# Minibinder mutations against a SIMPL domain-containing protein from Myxococcia

Target, a SIMPL domain-containing protein from Myxococcia: MKEQQKHATITVTGTGAVKVAPDEAVVRLSVVTEAETAAAATAANAERTLAVIEAVSSEPNHDVSTSGLTLWPTSRVNPETREREITGFRASNSVSVKTKVGYAGQIFDVGVKAGANQSSGIDFRLQDDTKHRDEALTRAVQRALAQASTIAQAAELKLGAPASIELEPGLGEVELRGQTLELRAASTPASPEELTIAVTVRVVFHARR

Starting minibinder: SRFRTITFEFILPKPPDIAFKRAVYRLIQAVLEFLERRNPNVDPMVTMNVEKLPDGSYRLRIRFVYRFLRRR

Predicted structure:
């Protein structure tokens, strides 16, 4: 009678996380103009957008870019005739400034003073997160192994080699709070919160008695 | 009325600088003024964007989509 070796599997997920200070800020400013004609709305937009670009480009930065111009009619449906009526035209243009974290507030203030009248805020991020993602991945695998080892010990099993390792879609960086849009001046910048880079793996381990 | 389209496209070896952007805005304004002179009830939409191409060059595209509406 042949002694049969018991085969089991242990499936775990491990999450590794790295906290890191951002090294880049992206200041996002917009110029929105309205006028009765499309040409007038566009001309006003171009003048203000170019002024914003000039002003923020004079500040410390490593990139100033625009997302492009968009022009749309504004309209409403006349409730009595049910016909669409053009009420004017709106032009929008966005300016993004990549800079060091410490300059974000003054760039925001300069852009608003030069003519920006909307903002989606300031986005704090890493220029290159490769090393931190690799560290988070290493930690994720280590935690999966530790959890599988604990399970194996409690179940009186010997933990074997991984049968599979899958990288799950991980959470991205946590969005940092931006500067307030009450735009009289940015206060002295507080340091932004640390980013969390998290990686999750699913590991199936062989186990035996 | 039917929508009509006018498209301008520029292929640039480098990202457009501020002088080139200024010229593009003047072109946009000139086209819109021309359309408005033809019919003050023109209903235009305009987009302009810049895209980096795989070969490292840049495409600046301007698209006008417009129609002429009837005066009430």
């Amino acid at each position: 009678m042949k002694e049969q070796q018991k085969h089991a599997t242990i499936t775990v997920t491990g999450t590794g996380a790295v906290k890191v200070a951002p090294d880049e800020a992206v200041v996002r400013l917009s110029v929105v103009t309205e006028a009765e004609t499309a040409a007038a709305a566009t001309a006003a937009n171009a003048e203000r957008t170019l002024a914003v670009i000039e002003a923020v480009s004079s500040e410390p930065n490593h990139d100033v870019s625009t997302s492009g111009l968009t022009l749309w009619p504004t309209s409403r449906v006349n409730p009595e005739t049910r016909e669409r009526e053009i009420t004017g035209f709106r032009a929008s243009n966005s300016v993004s400034v990549k800079t060091k974290v410490g300059y974000a507030g003054q760039i925001f203030d300069v852009g608003v003073k030069a003519g920006a009248n909307q903002s989606s805020g300031i986005d704090f991020r890493l220029q290159d997160d490769t090393k931190h993602r690799d560290e988070a991945l290493t930690r994720a695998v280590q935690r999966a192994l530790a959890q599988a080892s604990t399970i194996a010990q409690a179940a009186e099993l010997k933990l074997g080699a991984p049968a599979s390792i899958e990288l799950e879609p991980g959470l991205g960086e946590v969005e940092l709070r931006g500067q307030t849009l009450e735009l009289r001046a940015a206060s002295t910048p507080a340091s932004p919160e640390e980013l969390t880079i998290a990686v999750t793996v699913r590991v199936v381990f062989h186990a035996r008695r | 009325s039917r929508f009509r389209t006018i498209t301008f496209e520029f292929i640039l070896p480098k990202p457009p600088d501020i002088a080139f952007k200024r010229a593009v805005y003047r072109l946009i304004q000139a086209v819109l003024e021309f359309l408005e002179r033809r019919n003050p009830n023109v209903d235009p939409m305009v987009t302009m964007n810049v895209e980096k191409l795989p070969d490292g060059s840049y495409r600046l595209r301007i698209r006008f989509v417009y129609r002429f509406l009837r005066r009430r």

All structures and binding effects described here were predicted by computation, and none is an experimental measurement.

## Candidate 1: E36D

The predicted effect of E36D was negative. Glu36, on the binder's first helix, had hydrogen-bonded to the backbone of target Ala38 and Ala39, where a target helix begins. The exposed backbone amides at the start of a helix are natural partners for a carboxylate. Aspartate keeps the charge but is one methylene shorter, so it may have been unable to reach them. The candidate could not be placed reliably on the target, and the starting design remained the current lead.

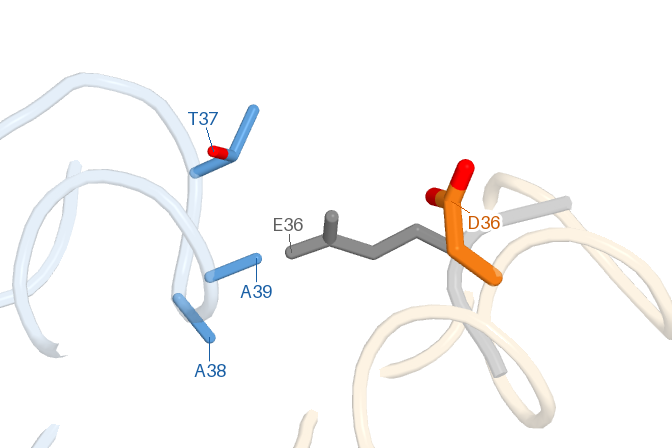
E36D near target Thr37, Ala38 and Ala39, with the old side chain in gray, the new one in orange and the target's residues in blue. Each close-up shows one of several predicted models, with close polar atoms joined by dashes; the description keeps to bonds found in a majority of the models.

## Candidate 2: I18V/P44S/R67F/L69M

With I18V/P44S/R67F/L69M, computed binding went down sharply. In the current lead, binder Ile18 grazed target Leu50 and Ile53, while Pro44 on the binder's second strand rested against target Phe89. Binder Arg67, on the third strand, lay near the similarly charged target Arg84, and the binder's loop residue Leu69 touched target Ile86.

Removing the charge repulsion might have helped, but the candidate also put a polar serine beside an aromatic ring and altered two aliphatic contacts. No dependable binding mode emerged, and the loss could not be traced to one mutation. All four were dropped.

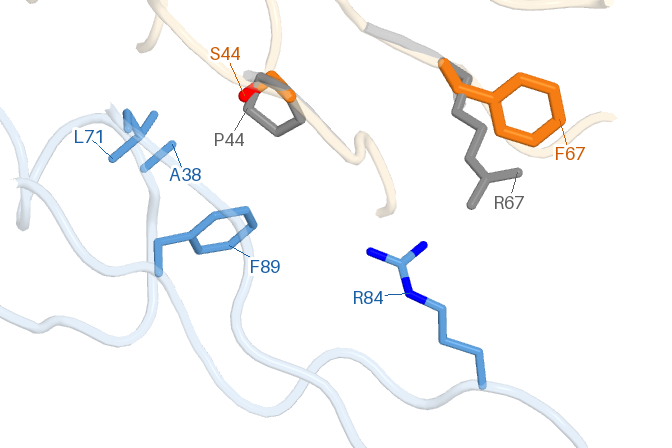
P44S and R67F laid onto the earlier design's pose, with target Ala38, Leu71, Arg84 and Phe89.

## Candidate 3: V46A

V46A was predicted to be helpful and became the current lead. Binder Val46, on the second strand, had formed a backbone-to-backbone hydrogen bond with target Leu71 and packed against that residue. Alanine kept both interactions.

The differences appeared on the binder's helix. Arg22 gained a salt bridge to target Glu54 and Ile28 gained contact with target Thr42, while Tyr25 lost its contact with target Leu69. The smaller side chain may have let this particular design settle a little differently, although the contacts at position 46 did not themselves explain the gain.

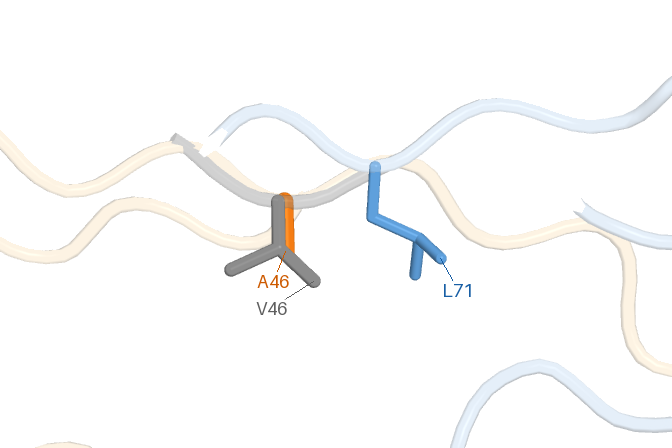
V46A beside target Leu71.

## Candidate 4: E33D

E33D brought a large predicted loss and was not kept. Binder Glu33, on the first helix, had packed against target Ala39, which the shorter aspartate only brushed. Binder Met48 also lost contact with target Gly68.

These changes seemed too small to account for so large a drop. Aspartate is a poorer helix former than glutamate, so one possibility was that it unsettled the stretch of helix carrying binder Leu32 and Glu36.

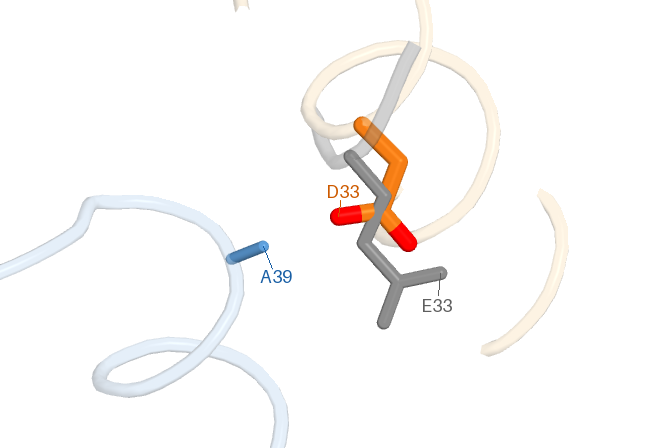
E33D beside target Ala39.

## Candidate 5: R22H/E33N/E36R/D43E

The predicted effect of R22H/E33N/E36R/D43E was strongly negative, leaving the current lead unchanged. Three of the mutations fell on the binder's helix, where Arg22 had contacted target Leu50 and Glu54, Glu33 had touched target Ala39, and Glu36 had bonded to the backbone of target Ala38 and Ala39. The fourth lengthened Asp43, a strand residue lying against target Ile86.

The model found no convincing placement for this candidate. Arginine at 36 was a plausible cause, since it cannot accept hydrogen bonds from backbone amides. However, histidine at 22 was unlikely to keep the salt bridge and asparagine at 33 favors helices poorly, so several mutations could have contributed.

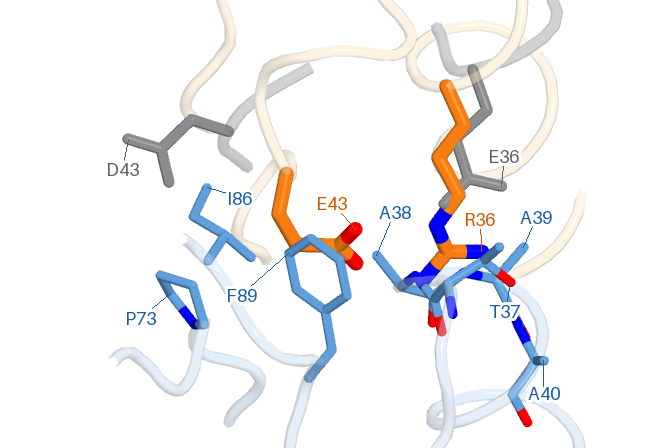
E36R and D43E laid onto the earlier design's pose, with target Thr37, Ala38, Ala39, Ala40, Pro73, Ile86 and Phe89.

## Candidate 6: Q29I

Computed binding went up substantially with Q29I, which was carried forward alongside V46A. Gln29, on the binder's first helix, had packed against target Ala43. Isoleucine contacted both Ala43 and Thr42 on that target helix, while neighboring binder Ile28 gave up its own contact with Thr42.

An alanine and the methyl group of a threonine offer a shallow, largely nonpolar surface. A branched hydrocarbon probably covered it better than glutamine, whose amide is costly to shield from water without a hydrogen-bonding partner.

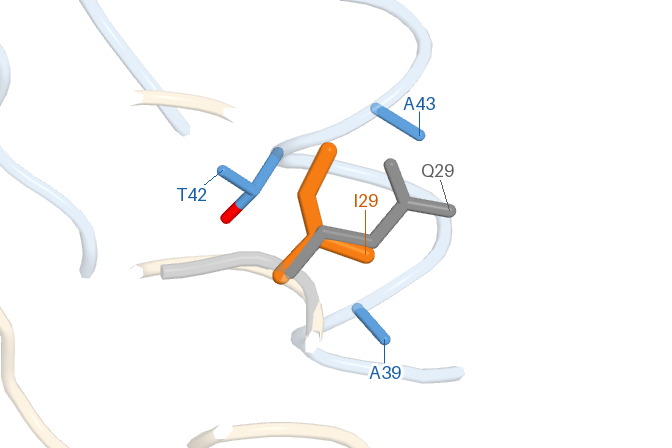
Q29I with target Ala39, Thr42 and Ala43.

## Candidate 7: I18K/I29E/V42M/T47V

I18K/I29E/V42M/T47V was predicted to be very harmful and was discarded. The binder adopted a different pose. Its Glu29 hydrogen-bonded to the backbone of target Ala38 and packed against Ala38 and Phe89, away from the Thr42 and Ala43 patch that isoleucine had covered.

Binder Lys18 and Met42 made no lasting contacts, whereas Ile18 had rested on target Ile53 and Val42 had grazed target Ile86 and Phe89. Binder position 47 stayed at the fringe of target Leu69 and Thr70. A charge at 29 was the likeliest cause, given the gain from isoleucine there, but this candidate did not isolate it.

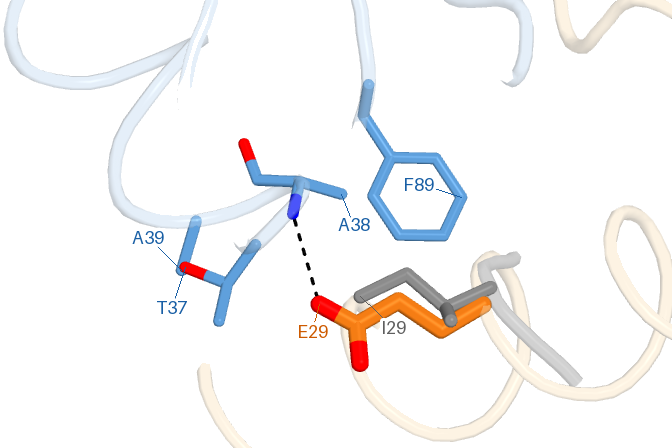
I29E with the old binder laid onto the new pose, showing target Thr37, Ala38, Ala39 and Phe89.

## Candidate 8: R22Q/E36R/V42I/D43N

For R22Q/E36R/V42I/D43N, computed binding fell steeply, and the current lead stood. In that lead, binder Arg22 lay against target Leu50, and Glu36 packed against target Thr37 and Ala38 while keeping its hydrogen bonds to the target backbone. On the binder's strand, Val42 lightly touched target Ile86 and Phe89, and Asp43 contacted Ile86 and formed a salt bridge with target Arg84.

The candidate removed both of these carboxylates and had no trustworthy pose. It shared E36R with candidate 5, which added to the suspicion that a positive charge was unsuitable there, although other mutations accompanied it each time.

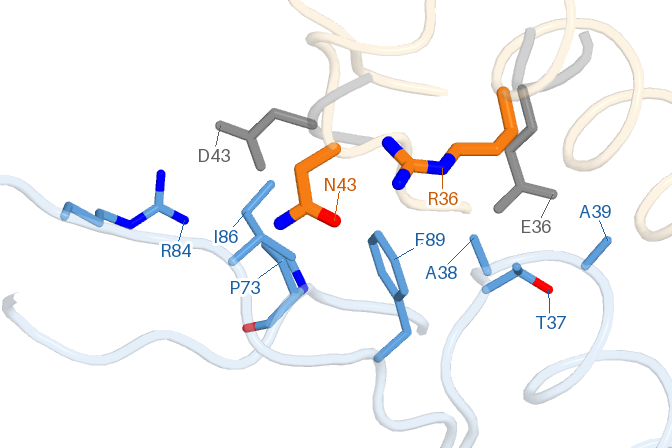
D43N and E36R laid onto the earlier design's pose, with target Thr37, Ala38, Ala39, Pro73, Arg84, Ile86 and Phe89.

## Candidate 9: V42I/D43E/P44V/M48E

V42I/D43E/P44V/M48E produced a predicted gain, and all four mutations entered the current lead. They lay along the binder's second strand. Ile42 only skimmed target Ile86 and Phe89, as valine had. Glu43 stayed against target Ile86 but lacked the salt bridge to Arg84, and Val44 took over proline's contact with target Phe89.

Binder Glu48 kept the backbone pairing with target Leu69 and added a side-chain hydrogen bond to that residue's backbone, though it lost methionine's contact with target Gly68. Elsewhere, binder Glu33 stopped packing against target Ala39. The added hydrogen bond may have secured the strand, but no single mutation could be credited.

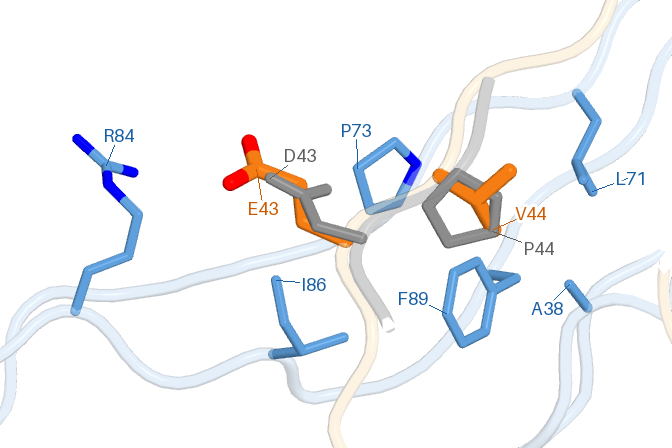
P44V and D43E with target Ala38, Leu71, Pro73, Arg84, Ile86 and Phe89.

## Candidate 10: A46V

The reversal A46V had an essentially neutral predicted effect, so alanine stayed. Valine made the same backbone hydrogen bond and packing contact with target Leu71, and binder Glu48 picked up contact with target Gly68. The earlier advantage of alanine therefore appeared to depend on the surrounding sequence, which had since changed at five positions.

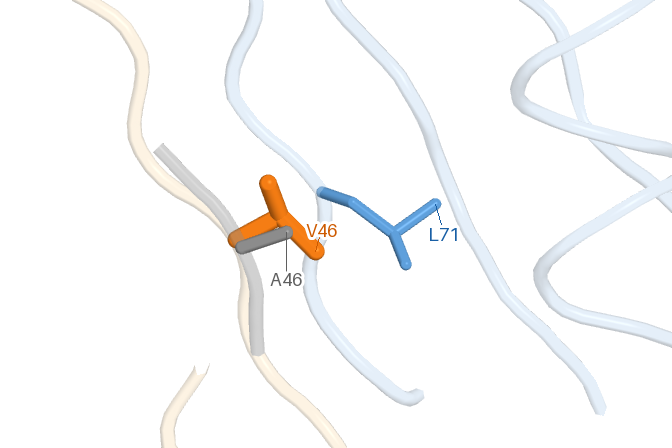
A46V beside target Leu71.

## Candidate 11: M45Y

M45Y was predicted to be harmless, but offered no clear gain and was not adopted. Binder Met45, on the second strand, had packed against target Trp72. Tyrosine kept that contact and extended to target Pro73. Aromatic rings often sit well against tryptophan and proline, yet methionine apparently served this surface equally well.

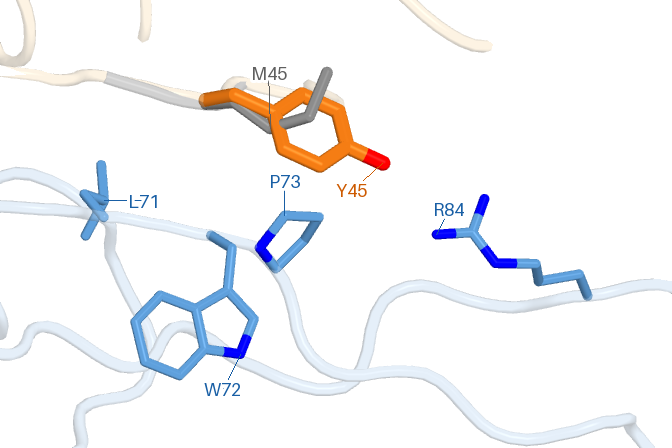
M45Y with target Leu71, Trp72, Pro73 and Arg84.

## Candidate 12: I29E/E36F/A46V/E48L

A large predicted loss followed I29E/E36F/A46V/E48L, and none of it was retained. The candidate could not be positioned with confidence. Binder Glu29 put a charge where isoleucine had covered target Thr42 and Ala43. The side chains of binder Phe36 and Leu48 could not make the hydrogen bonds that the two glutamates had formed with the target backbone, at Ala38 and Ala39 and at Leu69, respectively.

A46V, beside target Leu71, had been neutral alone. The other three mutations were therefore the likelier causes, though their shares could not be separated.

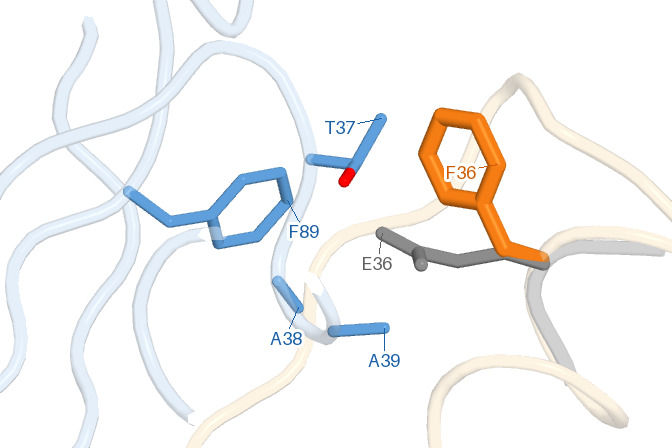
E36F laid onto the earlier design's pose, with target Thr37, Ala38, Ala39 and Phe89.

## Candidate 13: I18K

Computed binding barely moved with I18K, and the current lead kept isoleucine. Ile18, on the binder's first helix, had packed against target Leu50, Ile53 and Glu54. Lysine retained the Leu50 contact and formed a salt bridge with Glu54, but binder Arg22 lost its bridge to the same residue. One ion pair thus seemed simply to replace another. The result also suggested that I18K alone had not caused the loss in candidate 7.

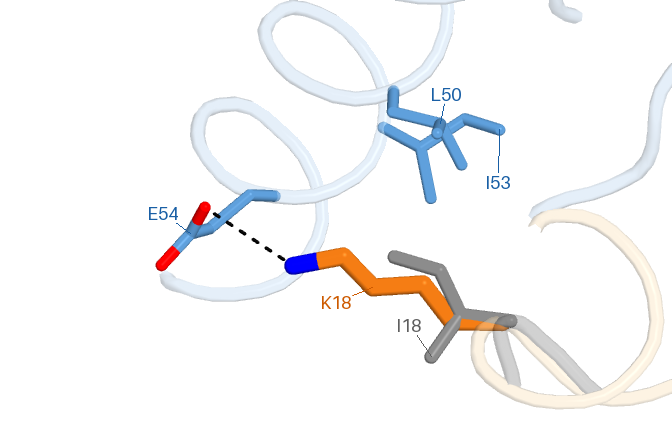
I18K with target Leu50, Ile53 and Glu54.

## Candidate 14: V44P

Restoring proline with V44P gave neither a clear predicted gain nor a loss, and valine was kept. Both residues packed against target Phe89 from the binder's second strand, and with proline, binder Glu33 regained contact with target Ala39. Either compact nonpolar side chain appeared adequate, making P44V an unlikely main source of the gain in candidate 9.

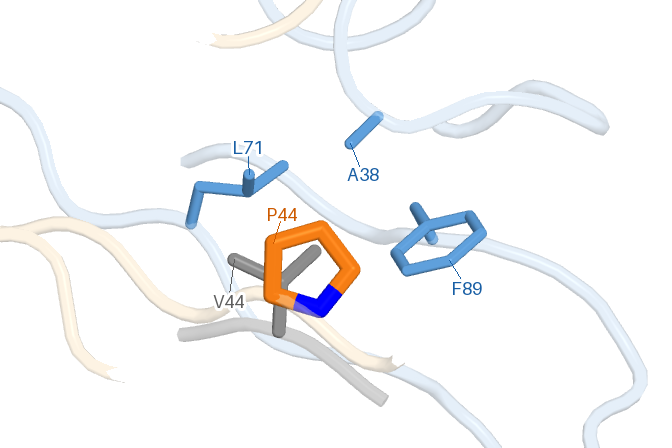
V44P with target Ala38, Leu71 and Phe89.

## Candidate 15: K21L

K21L left computed binding about level and was not carried forward. Binder Lys21, on the first helix, had hydrogen-bonded to Thr66 on a target strand. Leucine gave up that bond for glancing contacts with target Leu50, Ile53 and Thr66, while binder Tyr25 recovered its contact with target Leu69. Either the modest nonpolar contacts offset the lost bond, or the bond had contributed little.

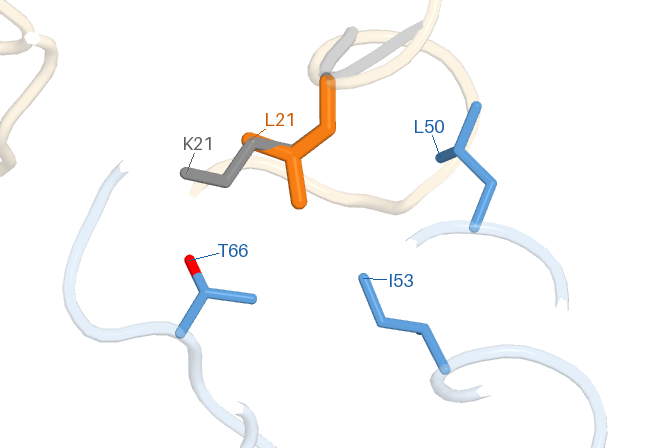
K21L with target Leu50, Ile53 and Thr66.

## Candidate 16: E33R

The predicted effect of E33R was negligible, so the current lead was unchanged. Binder Glu33 had only grazed target Ala39, and arginine packed against it more fully. Tolerance of the opposite charge suggested that the loss with aspartate had more to do with side-chain length or helix preference, both of which arginine satisfies.

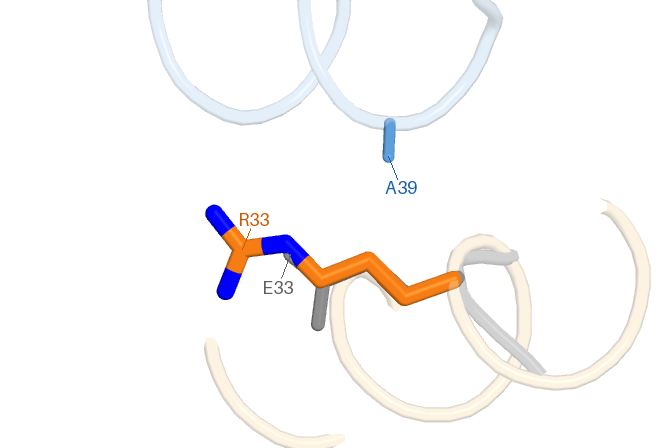
E33R beside target Ala39.

## The final design

The best design overall was candidate 9, carrying Q29I/V42I/D43E/P44V/V46A/M48E relative to the start. Its computed binding was far better than that of the starting design, and its interface was predicted with confidence.

Final sequence: SRFRTITFEFILPKPPDIAFKRAVYRLIIAVLEFLERRNPNIEVMATENVEKLPDGSYRLRIRFVYRFLRRR

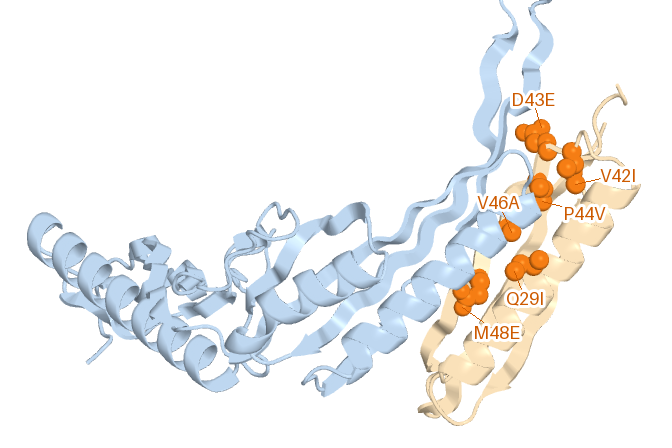
The whole final complex, with the target in pale blue, the binder in pale orange and the side chains that differ from the start as orange spheres.

## What the predictions favored

The predictions favored a binder helix laid along the target helix from Ala38 to Glu54, together with a binder strand paired to the backbone of target Leu69 and Leu71. On the binder helix, the clearest preferences were for a nonpolar isoleucine at 29, covering target Thr42 and Ala43, and a glutamate at 36, long enough to reach the backbone of target Ala38 and Ala39. Binder Tyr25, Ile28 and Leu32 supplied further packing, with Tyr25 also hydrogen-bonding to target Asn93, but these three were never mutated.

On the binder strand, position 44 accepted valine or proline against target Phe89, and position 45 accepted methionine or tyrosine against target Trp72. Alanine at 46, against target Leu71, was at least as good as valine. Glutamates at 43 and 48 belonged to a favorable combination, though neither was tested alone. Binder positions 18 and 21 tolerated either lysine or an aliphatic residue, and 33 accepted a long side chain of either charge.

The predictions argued against aspartate at binder positions 33 and 36. Glutamate at 29 and arginine or phenylalanine at 36 also looked best avoided, although they appeared only in combinations. Extra contacts at the edges of the interface brought no clear predicted benefit, whereas the largest predicted gain came from covering a small nonpolar patch on the target helix.